# Shaping a minibinder interface against Methyltransferase-like 26

The binder covered a mixed surface on Methyltransferase-like 26 from Xenopus tropicalis. A helix near the target's amino terminus offered alanines and an arginine, a group of asparagines and a tyrosine offered hydrogen bonds, and another helix and its neighbouring loops presented nonpolar side chains bordered by arginines.

Target sequence: MLVAAAADRNKGPILEVLQQYVDPAAPKVRALEVASGTGQHCAHFAQALPNLHLVPSELDPHSRQSISAYISHWSLSNVEQPRTLDSSKSWETWGFSPNSLHLIICINMIHITEPSCTQGLFKGAGHLLMPGGVLFTYGPYSVNGILTPQSNVDFNISLKRRNPAWGIWDTSDLQNLATTCGMSLERMVDMPANNKCLIFRKK

The starting design was a helical minibinder of 82 residues: SADEKMLEFLEELFSMNREERKRFVRENASFLFDYAEEKGYDWLFQFLESASGESGSTGKLFNMFFEEIEEALERILRRLRQ

Every structure and every effect on binding described here came from computational prediction, and none was measured. Each trial was compared with the parent sequence, meaning the best design up to that point, and edits were carried forward only where stated.

## Helices 3 and 4 along the target's F155 helix

Trial 1 made the edit E68P in binder helix 4, where the glutamate had rested against target S158 and formed salt bridges with R161 and R162. In the E68P variant, the predicted interaction with the target was weakened. The binder could not be placed reliably, so the cause remained uncertain. Proline removes both a charge and a backbone hydrogen-bond donor, which may have mattered in this particular parent sequence.

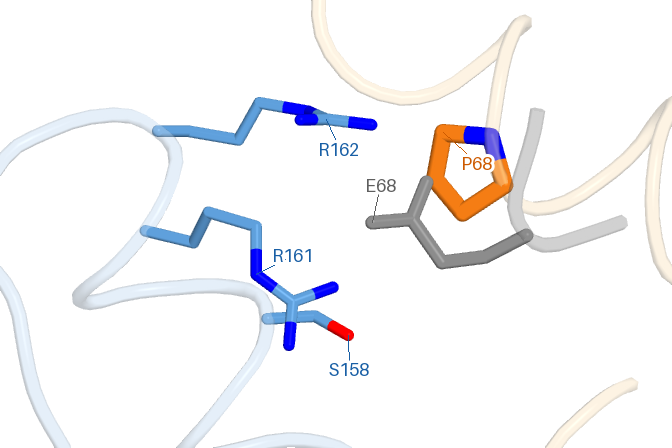
E68P beside target S158, R161 and R162, with the old side chain gray, the new one orange and target residues blue. Throughout, dashed lines are the polar contacts of just the one model drawn; the text follows the consensus of the predictions, so the two can differ.

Trial 2 introduced Q46N in helix 3, where the glutamine had hydrogen-bonded to target N152 and N195 and lain against F155. The computed call for Q46N was slightly worse. No dependable binding geometry emerged, but asparagine, one methylene shorter, may have reached these partners less easily.

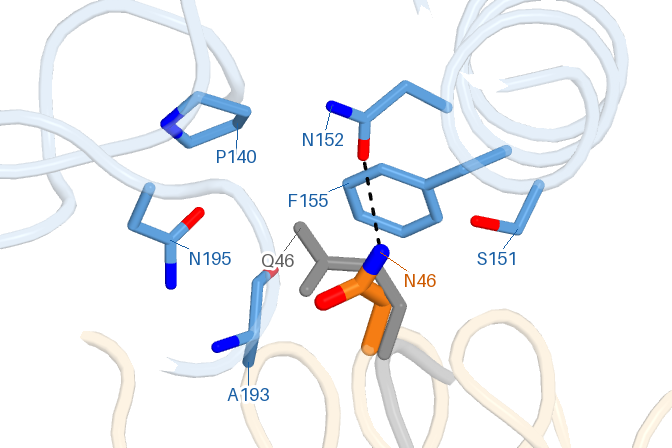
Q46N among target N152, F155, N195 and their neighbours.

Trial 3 replaced the same glutamine with a nonpolar residue, Q46L. Binding was modelled for this edit, which neither helped nor hurt. The binder's placement was again uncertain. Since leucine has no hydrogen-bonding side chain, nonpolar packing may have compensated for the missing amide.

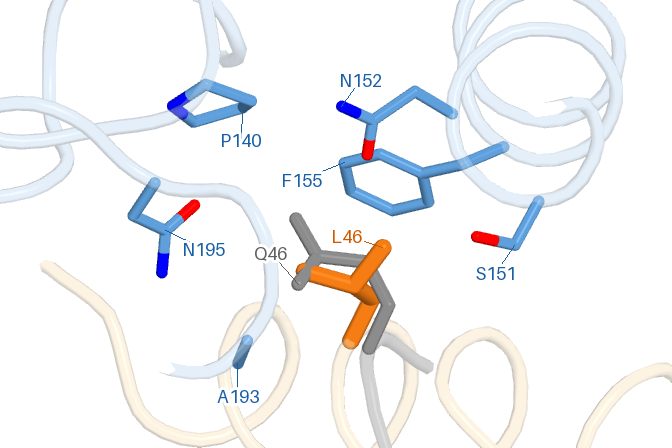
Q46L with target residues including P140, N152, F155 and N195.

Trial 4 combined S52L in helix 3 with S55M in the following loop. Binder S52 had packed against target A6, while S55 had only grazed target L2. In this variant, the predicted interaction was preserved. L52 merely brushed target A4 to A6, and M55 settled against target M109. Binder E49 also exchanged its hydrogen bond to target Y138 for one to N108, so gains and losses may have cancelled.

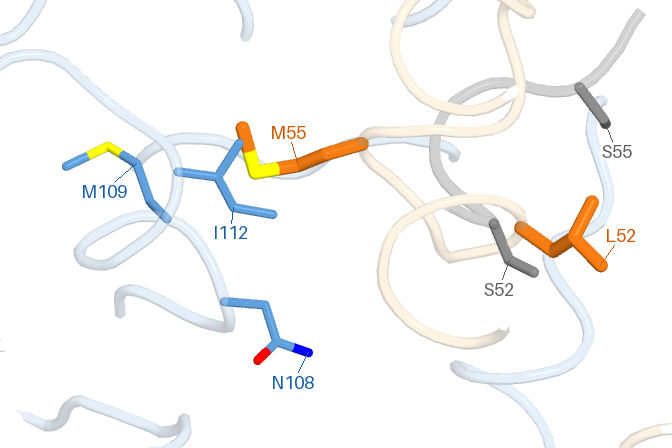
S55M and S52L with target N108, M109 and I112, the old binder superimposed on the new pose.

Trial 5 made the edit L61V in helix 4, where leucine had contacted target I112. The predicted verdict was slightly better, and L61V entered the parent sequence. Valine still met I112, while binder E68 lost its packing against target S158. These contacts did not explain the small gain.

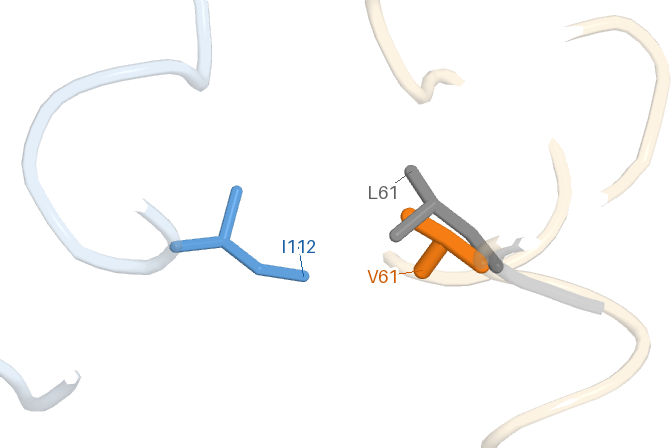
L61V next to target I112.

Trial 6 introduced W43Y in helix 3, whose tryptophan had leaned on target S151. The edit helped modelled binding and was carried forward. Y43 lay against target D154 and F155 and hydrogen-bonded to S158, and binder Q46 gained a hydrogen bond to target N152. Tyrosine probably suited this partly polar helix because it combined a smaller aromatic face with a hydroxyl group.

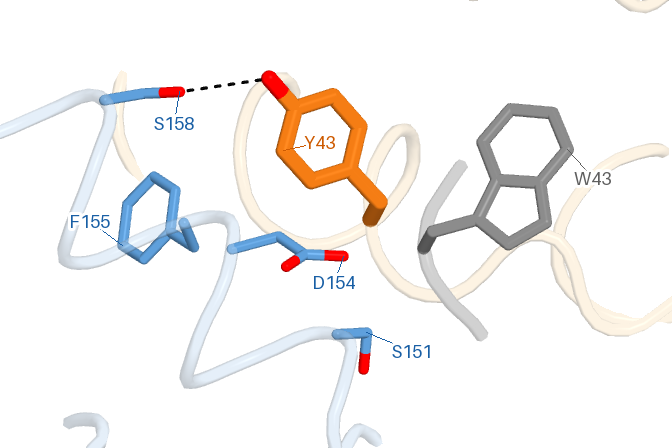
W43Y alongside target S151, D154, F155 and S158.

## The target's amino terminus and the patch around W166

Trial 7 paired S52D with G53S at the end of helix 3. In the parent sequence, S52 had contacted target A4, and G53 had skimmed target G37. In the double variant, the predicted interaction was strengthened, and both edits were kept. D52 packed against target A4 and A6 and hydrogen-bonded to the backbone of A5 and A6, whereas S53 made only glancing contacts. Aspartate is well suited to accepting hydrogen bonds from the exposed amides at the start of a helix. That offered a plausible reason, although neither edit was tested alone.

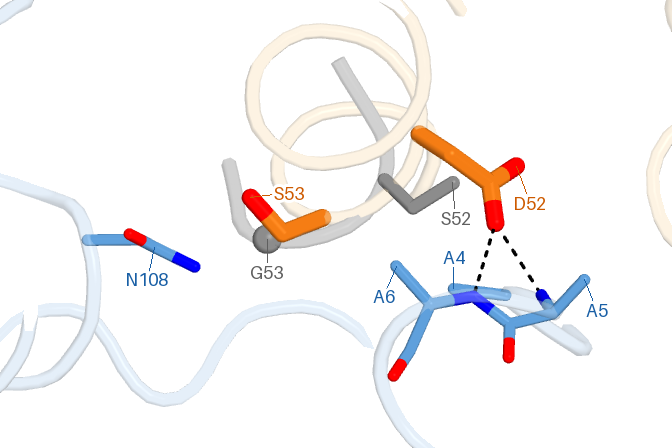
S52D and G53S near target A4, A5, A6 and N108.

Trial 8 combined F65L with E68P in helix 4. F65 had touched target I112, L159, R162 and W166, and E68 had formed salt bridges with target R161 and R162. The computed call was better, and both edits joined the parent sequence. L65 retained contact with L159 and W166, while P68 rested on R162. The salt bridges were thus apparently dispensable here, although E68P alone had fared worse in trial 1. Either the accompanying leucine or the intervening edits could have accounted for the difference.

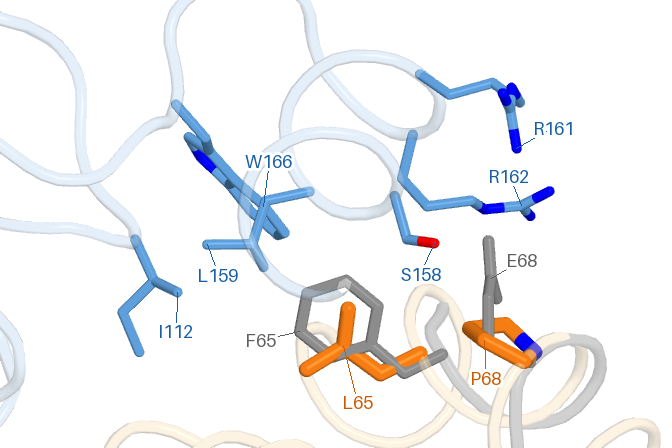
F65L and E68P facing target I112, L159, R161, R162 and W166.

## Helices 2 and 3 around target R9 and A193

Trial 9 introduced Q46M and the loop edit E54M. Q46 had hydrogen-bonded to target N152, N195 and the A193 backbone and contacted F155, while E54 had scarcely reached target I112. Together the edits neither helped nor hurt predicted binding. M46 packed against target P140 and F155, and M54 against I112. Added nonpolar contact may have offset the lost hydrogen bonds, consistent with the neutral result for Q46L.

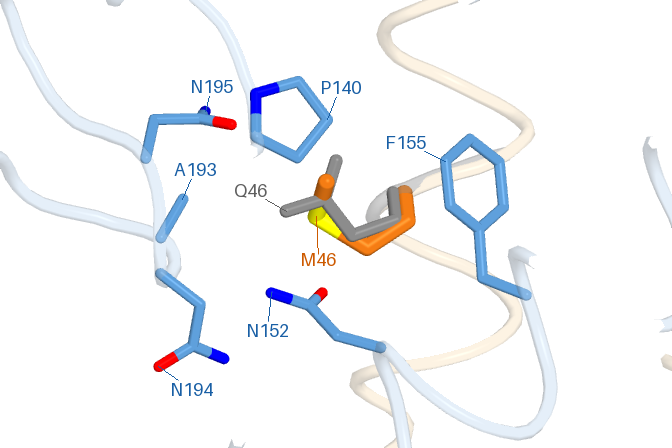
Q46M amid target P140, N152, F155, A193 and N195.

Trial 10 made the edits F33W in helix 2 and M64S in helix 4. F33 had covered target A5, A6 and R9, and M64 had lain against target R162 and W166. In this variant, the modelled interaction was greatly weakened. W33 no longer met A5, and S64 made only a backbone hydrogen bond with R162. The salt bridge from binder E37 to target R9 also disappeared. A bulkier ring may have disturbed one patch while serine left the other uncovered, but their shares of the loss could not be separated.

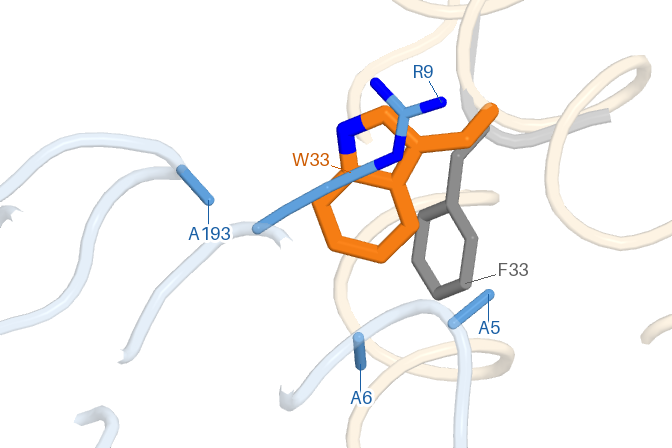
F33W beside target A5, A6, R9 and A193.

Trial 11 paired F33L with D42Y in helix 3. F33 had the same contacts as before, and D42 had hydrogen-bonded to target N194. The prediction for the pair was worse. L33 still touched target A5, A6 and R9, whereas Y42 gave up the hydrogen bond and leaned on target A193. Packing was also lost between binder S50 and target F155, and between binder D52 and target A6, suggesting that helix 3 sat less snugly.

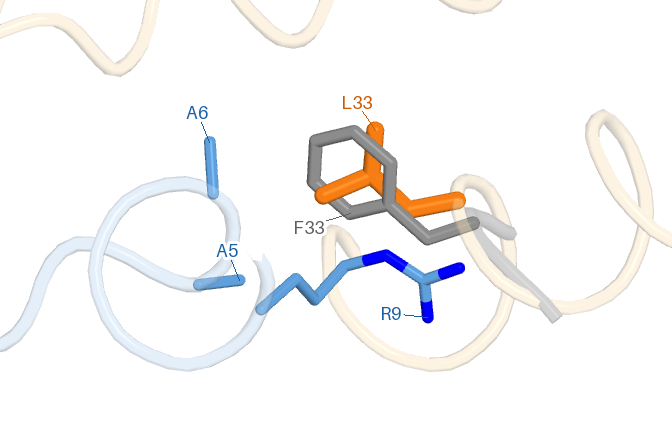
F33L with target A5, A6 and R9.

Trial 12 combined F45W and Q46R in helix 3. F45 had contacted target A193, and Q46 had engaged target N152, F155, N195 and the A193 backbone. When binding was computed, the edits hurt it. W45 additionally reached target R9, and R46 kept the glutamine's partners while adding the N194 backbone. However, binder D42, Y43 and E49 lost their respective contacts with target N194, F155 and N108. The larger side chains may have been accommodated at their neighbours' expense.

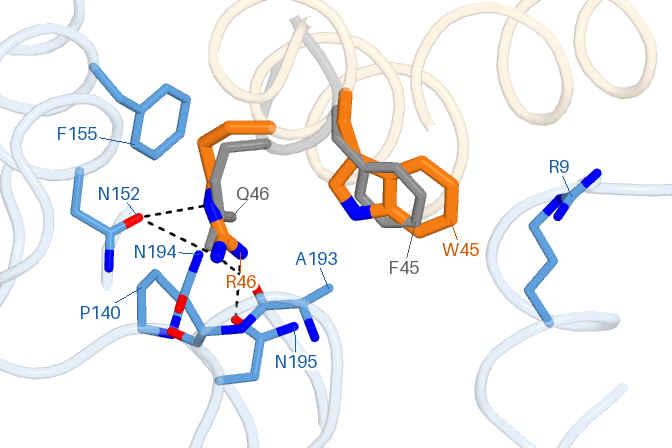
Q46R and F45W among target R9, N152, F155, A193, N194 and N195.

Trial 13 introduced S30D in helix 2 and G56I in the loop after helix 3. S30 had lightly touched target A5 and R9, as G56 had target L2, D60 and S63. The predicted interaction of this variant was much weaker. D30 remained marginal, I56 found no lasting partner, and binder D42, Y43 and Q46 lost contacts with target N194, F155 and N152, respectively. Glycine permits backbone angles that isoleucine disfavours, so loop strain was one possible cause, though the new charge could also have contributed.

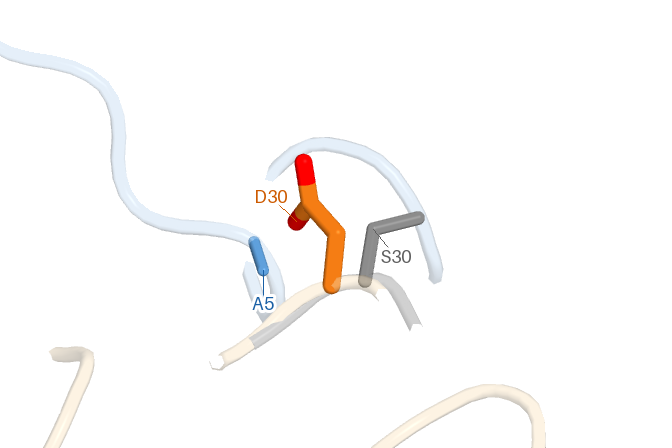
S30D near target A5.

Trial 14 made the single edit F45I, replacing the ring that had rested on target A193. The computed call was no appreciable difference. I45 hardly reached A193, and the packing of binder Y43 shifted from target D154 and F155 to S151. The ring at position 45 therefore seemed to contribute little.

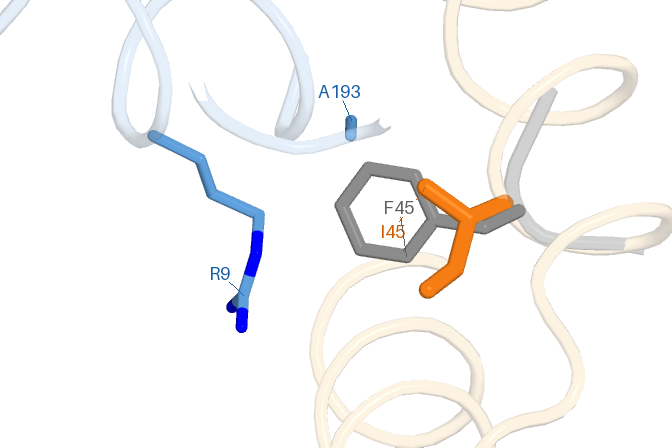
F45I with target R9 and A193.

## The binding face of helix 3 and the outlying helix 1

Trial 15 introduced F47L in helix 3, where phenylalanine had packed against target F155 and S158. The edit helped predicted binding and became part of the parent sequence. L47 kept only the F155 contact, but binder Y43 gained packing against target S151, as did binder V61 against target I112. The smaller side chain may have let the surrounding residues settle closer to the target.

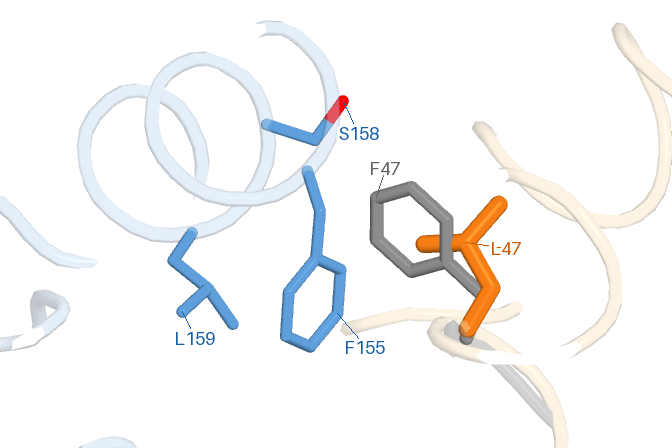
F47L facing target F155, S158 and L159.

Trial 16 made the edit A2R in helix 1, where alanine had made no consistent contact with the target. In the A2R variant, the modelled interaction was preserved. Arginine found no stable partner either, and although some contacts shifted elsewhere, the position probably lay outside the interface.

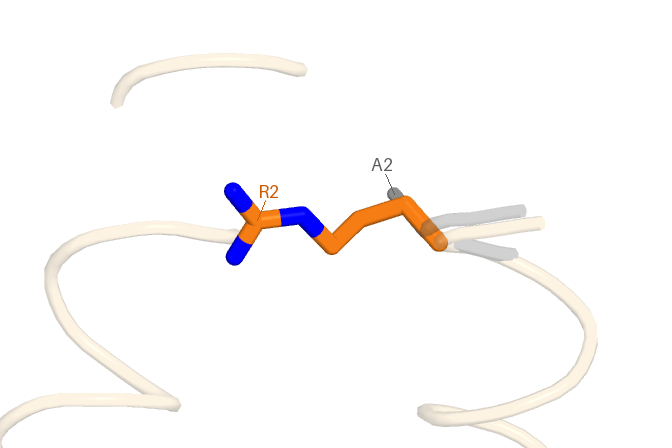
A2R, with no target residue near enough to be drawn.

Trial 17 combined E49D and S53G in helix 3. E49 had hydrogen-bonded to target N10, N108, Y138 and N195, and S53 had by now formed a hydrogen bond to N108. The predicted verdict was worse. D49 held only N195, and G53 merely grazed target A6. Aspartate was probably too short to span this polar group despite its unchanged charge, although removing the serine hydroxyl may also have mattered.

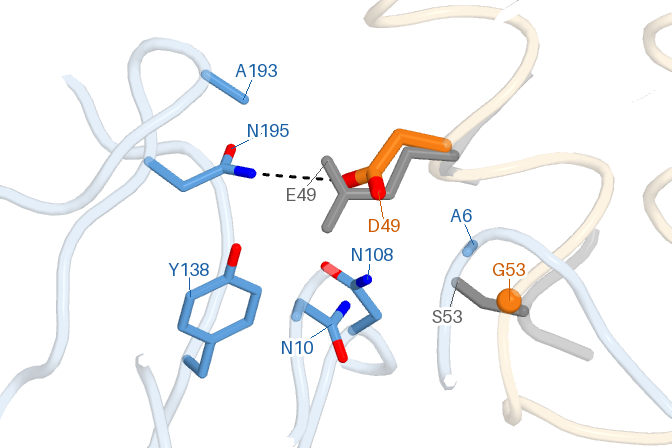
E49D and S53G among target A6, N10, N108, Y138 and N195.

Trial 18 paired Y43S with the loop edit S55E. Y43 had covered target S151, D154 and F155 and hydrogen-bonded to S158, while S55 had hydrogen-bonded to target S63. Binding was modelled for the pair, which hurt it severely. S43 retained only S151, and E55 lost its hydrogen bond and brushed target V3 and A4. Removal of the aromatic ring was a likely contributor, in keeping with trial 6, but its effect was not isolated from that of the loop edit.

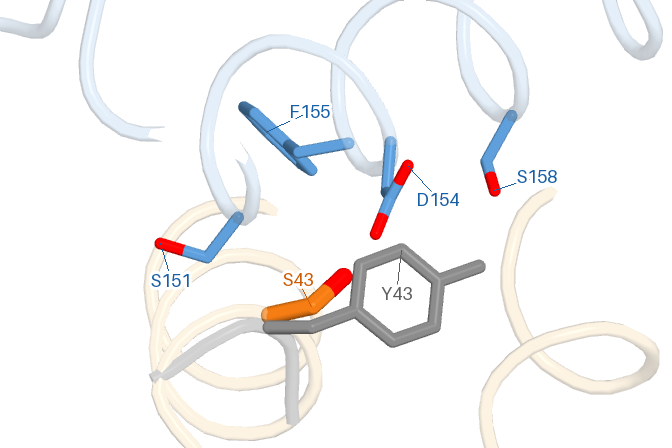
Y43S alongside target S151, D154, F155 and S158.

## The interface as a whole

The best design was the parent sequence established in trial 15. It carried W43Y, F47L, S52D, G53S, L61V, F65L and E68P, and its predicted binding ranked far above that of the starting design.

Final sequence: SADEKMLEFLEELFSMNREERKRFVRENASFLFDYAEEKGYDYLFQLLESADSESGSTGKVFNMLFEPIEEALERILRRLRQ

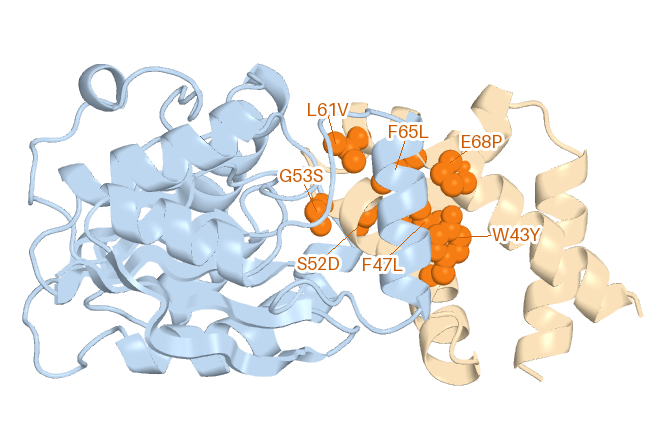
The final complex, with the target pale blue, the binder pale orange and side chains that differ from the start as orange spheres.

The predictions favoured an interface centred on binder helix 3. Single edits supported tyrosine at position 43, lying along the target's F155 helix and bonding to S158, and leucine over phenylalanine at 47. Paired edits supported glutamate at 49, reaching target N10, N108, Y138 and N195, together with aspartate at 52 against the target's amino-terminal backbone and serine at 53. Position 46 accepted glutamine or a nonpolar side chain of similar size, and position 45 tolerated isoleucine.

On one flank, the favoured design placed F33 over target A5, A6 and R9, with binder D34 and E37 pairing with that arginine. On the other, binder V61, M64 and L65 supplied aliphatic packing against the patch formed by target I112, L159 and W166, while binder E67 and P68 met target R162. Proline at 68 was favoured only alongside F65L in an already edited background.

The predictions mildly disfavoured asparagine at 46. They more clearly disfavoured paired edits that shortened binder Y43, E49 or M64, enlarged F33 or positions 45 and 46, or replaced D42 or the loop residue G56 with a bulky side chain. Overall, they favoured polar groups long enough to reach their partners, surrounded by nonpolar side chains of moderate size.